# Mutating a nanobody against a Hymenobacter DUF4142 protein

The target was a DUF4142 domain-containing protein from Hymenobacter. The site comprised its N-terminal segment and a helical surface mixing charged side chains with a hydrophobic patch.

Target sequence: MLSSSYRTVALWGSLLALAAACSPEQSQKDPVAEAQFQNEKRIGDENVTKKQERDAEFMVEAASDGLLEVELGRLAQQKATQPAVKNFGQHMATQHAEANAALKTLAEQKGLVLPASLGRDQQETYRKLSGLTGSQFDKAYMDLMVDDHKKDVDEFEDMSEDAYDGDIRGFAAKYAPVLKQHLEMAEQVNDQVEKLP

Starting nanobody: EVQLVESGGGLVQPGGSLRLSCAASGYRFERYDFGWYRQAPGKGREFVAAIDSNGGTDYADSVKGRFTISRDNSKNTVYLQMNSLRAEDTAVYYCAAGHEYRPKFDYWGQGTQVTVSS

All structures and binding effects described here were predicted rather than measured. Numbering is sequential along each chain, not by an antibody scheme. Mutations were always in the binder, and each round began from the best design so far, called the parent.

Round 1. D58N, G98E and R102I versus the parent: a large advantage to the parent in predicted binding. Binder D58 and R102 had formed salt bridges with target R7 and D148, respectively. The variant could not be placed reliably, perhaps because it removed both charges and added a glutamate near an acidic surface.

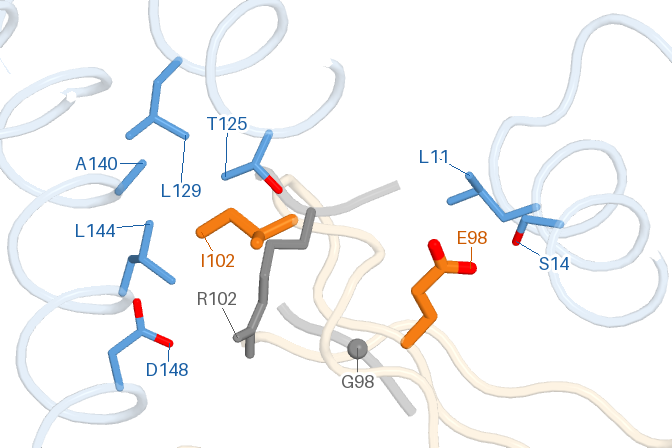
R102I and G98E (old side chains gray, new orange) are shown with target T125, L144 and D148 (blue). Only one of the repeated predictions is pictured each time, with dashes for its possible hydrogen bonds; the text follows the consensus of the predictions, so the two can differ.

Round 2. Relative to the parent, E100N and F105I made the predicted interaction much weaker. Binder E100 had only grazed target K128, whereas F105 had rested against target Y6. No dependable pose emerged, so loss of that aromatic pairing was only a plausible cause.

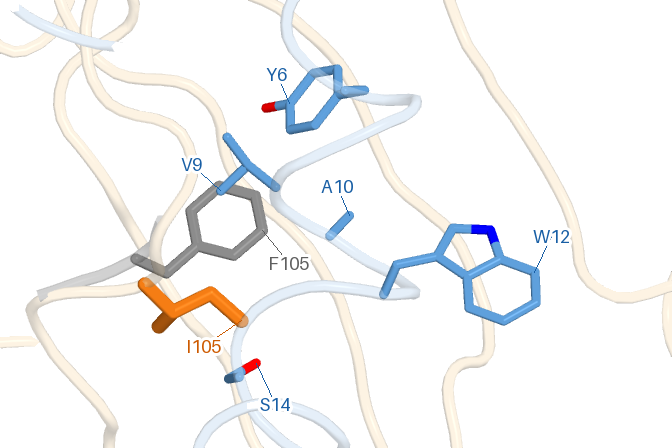
F105I is shown with target Y6, V9 and W12.

Round 3. R31H and Y101L were predicted to enhance binding. Binder H31 still touched target D143. L101 kept the backbone hydrogen bond to target T125 and the packing against K128, L129 and A140, while trading L132 for L144. Leucine may have fitted this hydrophobic patch better, although neither mutation was tested alone. Both were carried forward.

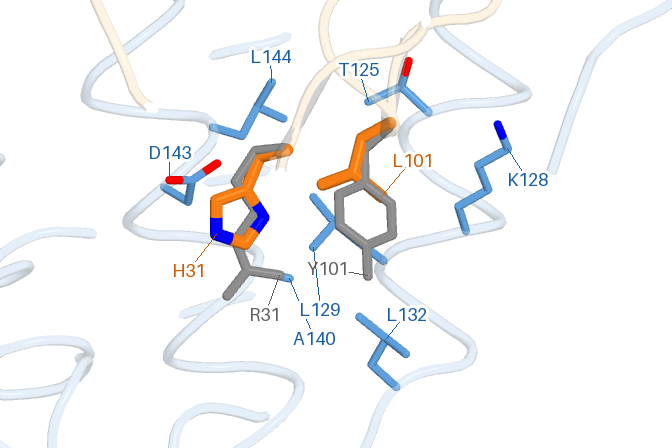
Y101L and R31H are shown with target L129, L132, D143 and L144.

Round 4. P103L and Y107R versus the parent: a predicted tie, so the parent stayed. Binder R107 turned a hydrogen bond with target D147 into a salt bridge, and L103 reached target S3 and K128 but left D121. Losses elsewhere, including binder F47 against target Y6, may have offset any gain.

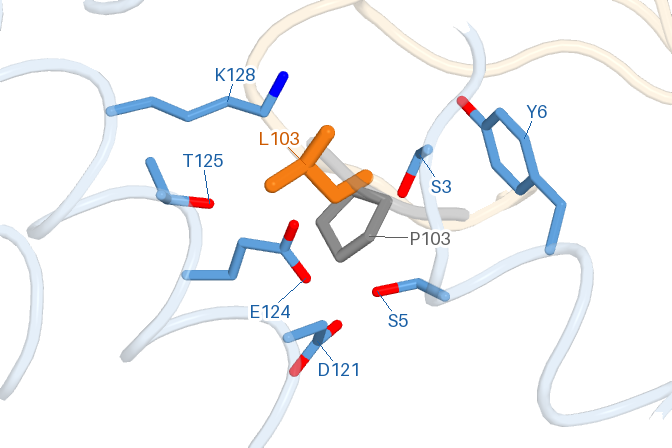
P103L is shown with target S3, D121, E124 and K128.

Round 5. Compared with the parent, D52V, Y59D and L101F weakened the modelled interaction. Binder positions 52 and 59 lost hydrogen bonds to target L2 and R7, respectively, while F101 gave up target L129 and L144 for L132. Changes in either region could have been responsible.

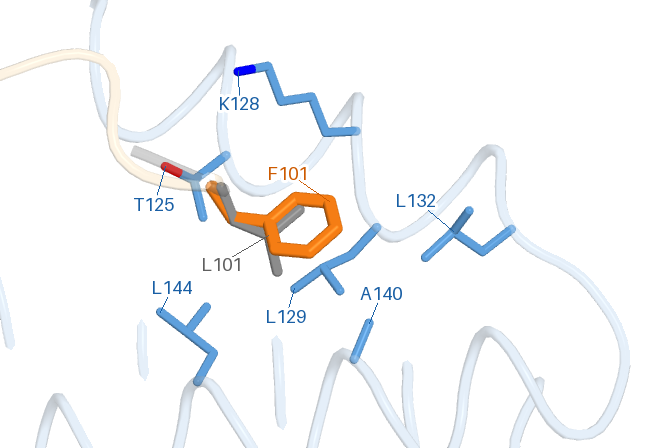
L101F is shown with target L129, L132 and L144.

Round 6. For E100D and F105P, the prediction was greatly reduced binding. Binder E100 had made a backbone hydrogen bond to target K128, and F105 had contacted target Y6. The variant had no trustworthy pose; proline removed an aromatic ring and may also have distorted the CDR3 loop.

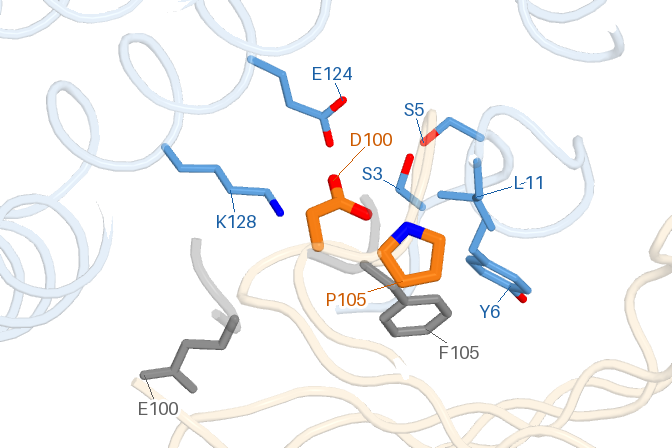
E100D and F105P are laid onto the parent's pose, with target Y6 and K128.

Round 7. D52G and L101F versus the parent: the predicted advantage went to the parent. Binder G52 lost target M1 and the hydrogen bond to L2. F101, like the original tyrosine, touched target L132 instead of L144, suggesting that aromatic rings sat less favorably here, though glycine could also have explained the decline.

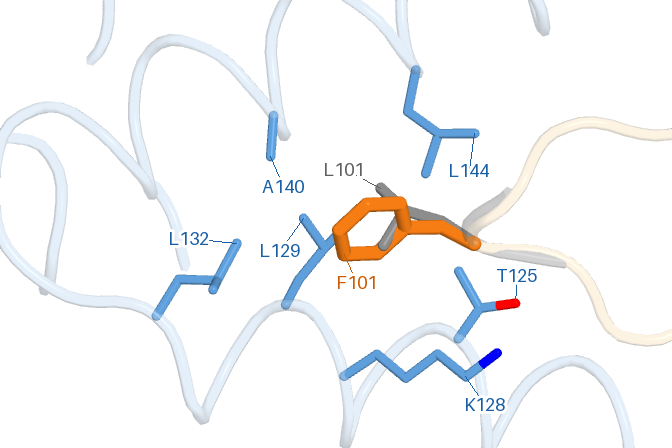
L101F is shown with target K128, L132, A140 and L144.

Round 8. Relative to the parent, D58S and R102K left the predicted interaction neither stronger nor weaker, and were not kept. Binder K102 preserved salt bridges to target D147 and D148, suggesting that either positive side chain could serve. S58 lost target Y6 and R7 and the pose shifted, so those D58 contacts appeared dispensable.

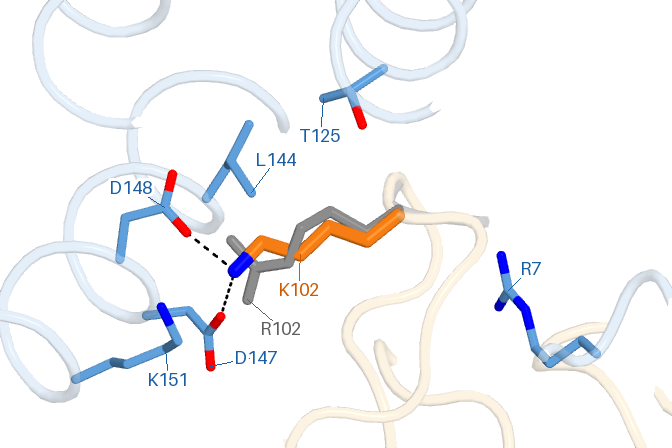
R102K is shown with target L144, D147 and D148.

Round 9. D52W and R102F were predicted to reduce binding sharply. Binder D52 had hydrogen-bonded to target L2, and R102 had paired with target D147 and D148. No reliable complex emerged. Phenylalanine could not complement those acids, and tryptophan may have crowded the target's N-terminus.

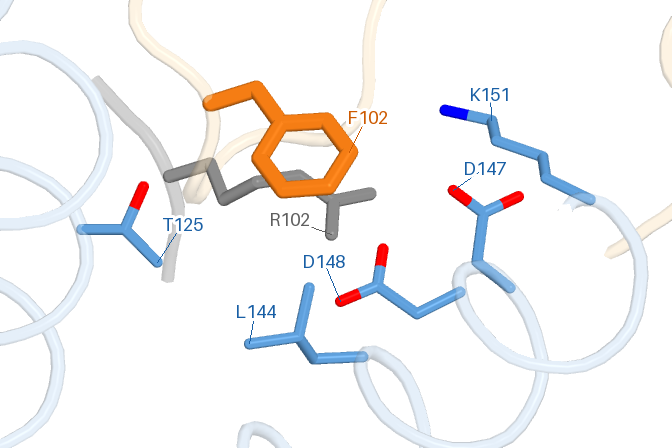
R102F is shown with target D147, D148 and K151.

Round 10. Y27F and D33Q versus the parent: level in predicted binding, so neither was kept. Without its hydroxyl, binder residue 27 lost hydrogen bonds to target D143 and N190, and its packing disappeared too. Q33 touched target Y6 instead of L2. The pose shifted, and new contacts, such as binder H31 with target K139, may have compensated.

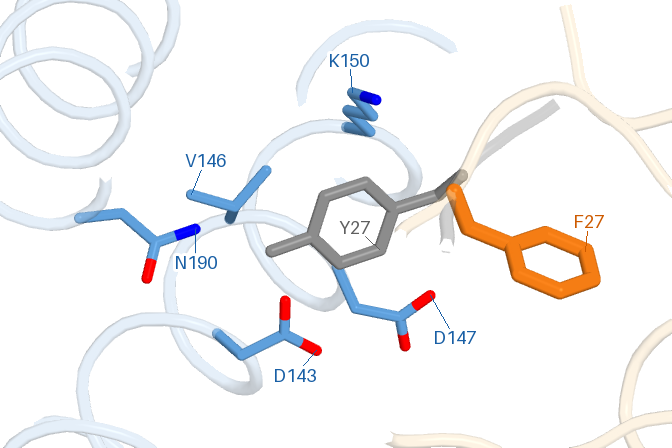
Y27F is shown with target D143, V146 and N190.

Round 11. Against the parent, Y27K and D33N left the modelled interaction about as strong, and the parent stayed. Binder K27 made no lasting contact, while N33 retained target L2 and added a hydrogen bond to Y6. Despite its contacts, binder Y27 again seemed replaceable.

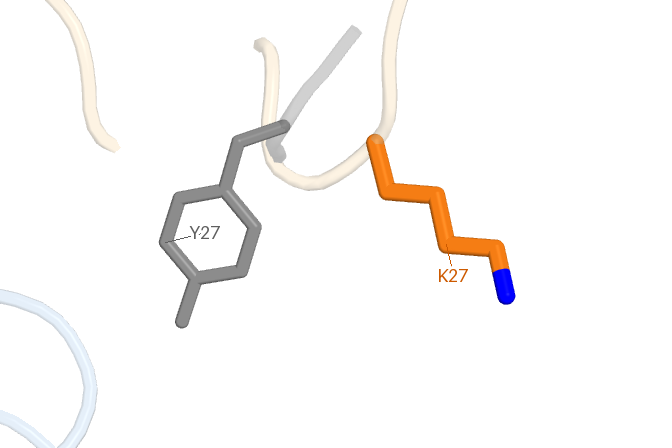
Y27K is shown with the parent laid onto the new pose and no target residue near enough to draw.

Round 12. Y32M, N54G and Y107R had no clear effect on predicted binding and were set aside. At target D147, binder M32 replaced a hydrogen bond with packing, while R107 formed a salt bridge and bonded to the backbone. Binder position 54 had no stable contact before or after. Binder Y27 lost target D143, possibly cancelling a gain.

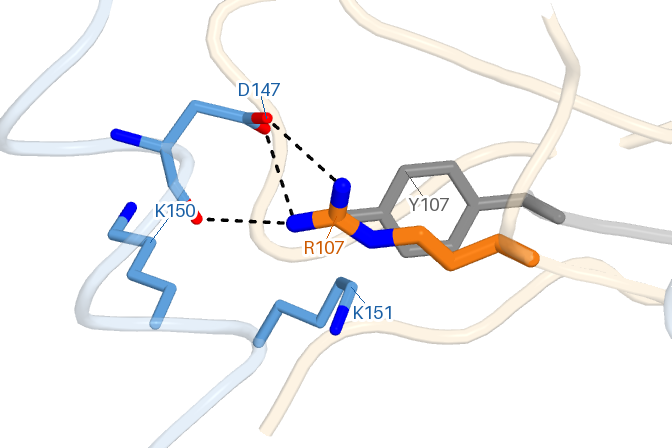
Y107R is shown with target D147, K150 and K151.

Round 13. Y27F, Y32M and Y107R versus the parent: the predicted advantage went to the variant. Binder M32 and R107 engaged target D147 as in round 12, with R107 also lying against target K151, while F27 merely brushed the surface. The two variants differed only at positions 27 and 54, so having F27, retaining N54 or both mattered; the contacts did not show why. All three mutations joined the parent.

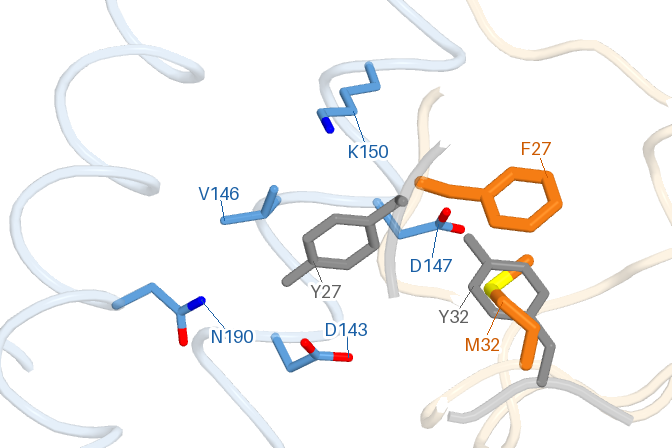
Y27F and Y32M are shown with target D143, D147 and K150.

Round 14. Relative to the parent, F105E and R107K made the computed interaction far weaker, with no convincing pose. Glutamate put a charge where binder F105 had met target Y6. Lysine kept the charge of binder R107 but may not have reproduced its hydrogen bonding to target D147.

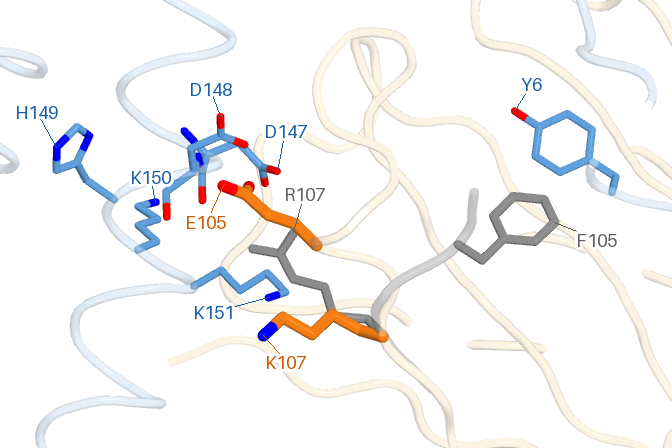
F105E and R107K are laid onto the parent's pose, with target Y6, D147 and K151.

Round 15. H31R and R107Y, both reversions, were predicted to reduce binding. Binder R31 added contact with target K139, but Y107 offered target D147 a hydrogen bond without a salt bridge, and binder M32 lost its packing there. This was consistent with arginine better suiting that acid, though it did not isolate position 107.

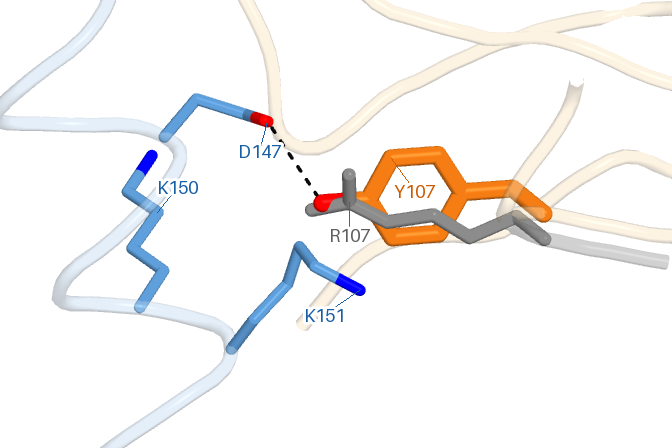
R107Y is shown with target D147 and K151.

Round 16. G98K and P103L versus the parent: advantage to the variant in predicted binding, and both were kept. Binder L103 packed against target S5, D121 and E124 and made a backbone hydrogen bond to D121, plausibly using the amide hydrogen that proline lacks. Binder R102 and D106 gained salt bridges to target D121 and K151, respectively. K98 had no persistent contact but may have influenced loop shape or charge. P103L had been part of a tie in round 4, so it could not take sole credit.

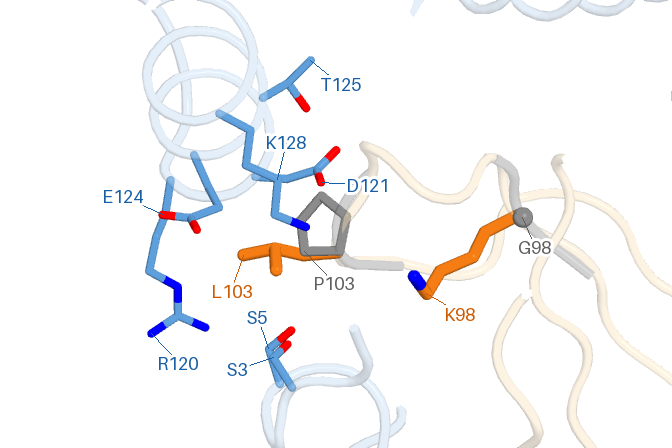
P103L and G98K are shown with target S5, D121 and E124.

Round 17. Compared with the parent, D52N, G56F and L101I weakened the predicted interaction. Binder N52 and F56 made no stable contact, and the pose shifted. I101 lost target A140 and L144, and its backbone hydrogen bond moved from target T125 to K128. Isoleucine, branching nearer the backbone, may have reached the patch less well.

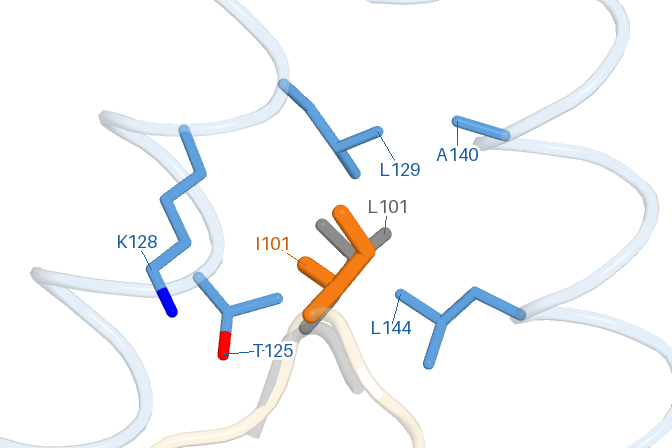
L101I is shown with target T125, K128, A140 and L144.

Round 18. For L101I and F105L, the prediction was reduced binding. Binder I101 again missed target A140 and L144, while binder L105 and D58 both lost target Y6. Poorer packing at either patch could have accounted for the result.

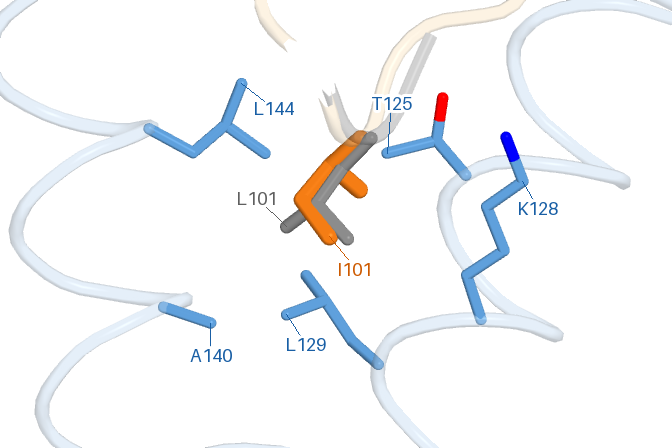
L101I is shown with target A140 and L144, with the parent laid onto the new pose.

The best design came from round 16. It carried Y27F, R31H, Y32M, G98K, Y101L, P103L and Y107R, had a confidently modelled interface, and was predicted to bind far better than the start.

Final nanobody: EVQLVESGGGLVQPGGSLRLSCAASGFRFEHMDFGWYRQAPGKGREFVAAIDSNGGTDYADSVKGRFTISRDNSKNTVYLQMNSLRAEDTAVYYCAAKHELRLKFDRWGQGTQVTVSS

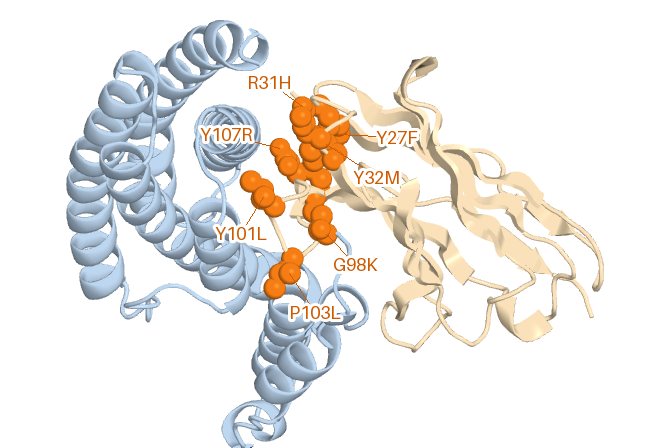
The whole final complex is shown with the target pale blue, the binder pale orange and mutated side chains as orange spheres.

The predictions favored an interface carried mainly by CDR3, although mutations always came in groups, so each preference was an inference. On the helical surface, they favored leucine at binder 101 against target L129, A140 and L144, a positive side chain at binder 102 near target D148, and arginine at 107 with methionine at 32 around target D147. Leucine at binder 103, beside target D121, was favored together with lysine at 98. At the target's N-terminal segment, they favored keeping binder F105 against Y6 and binder D52 beside L2. Binder positions 27, 33 and 58 appeared more tolerant. The changes to avoid, judging by predicted binding, were replacing F105 or D52, making position 102 hydrophobic, and putting an aromatic residue or isoleucine at 101.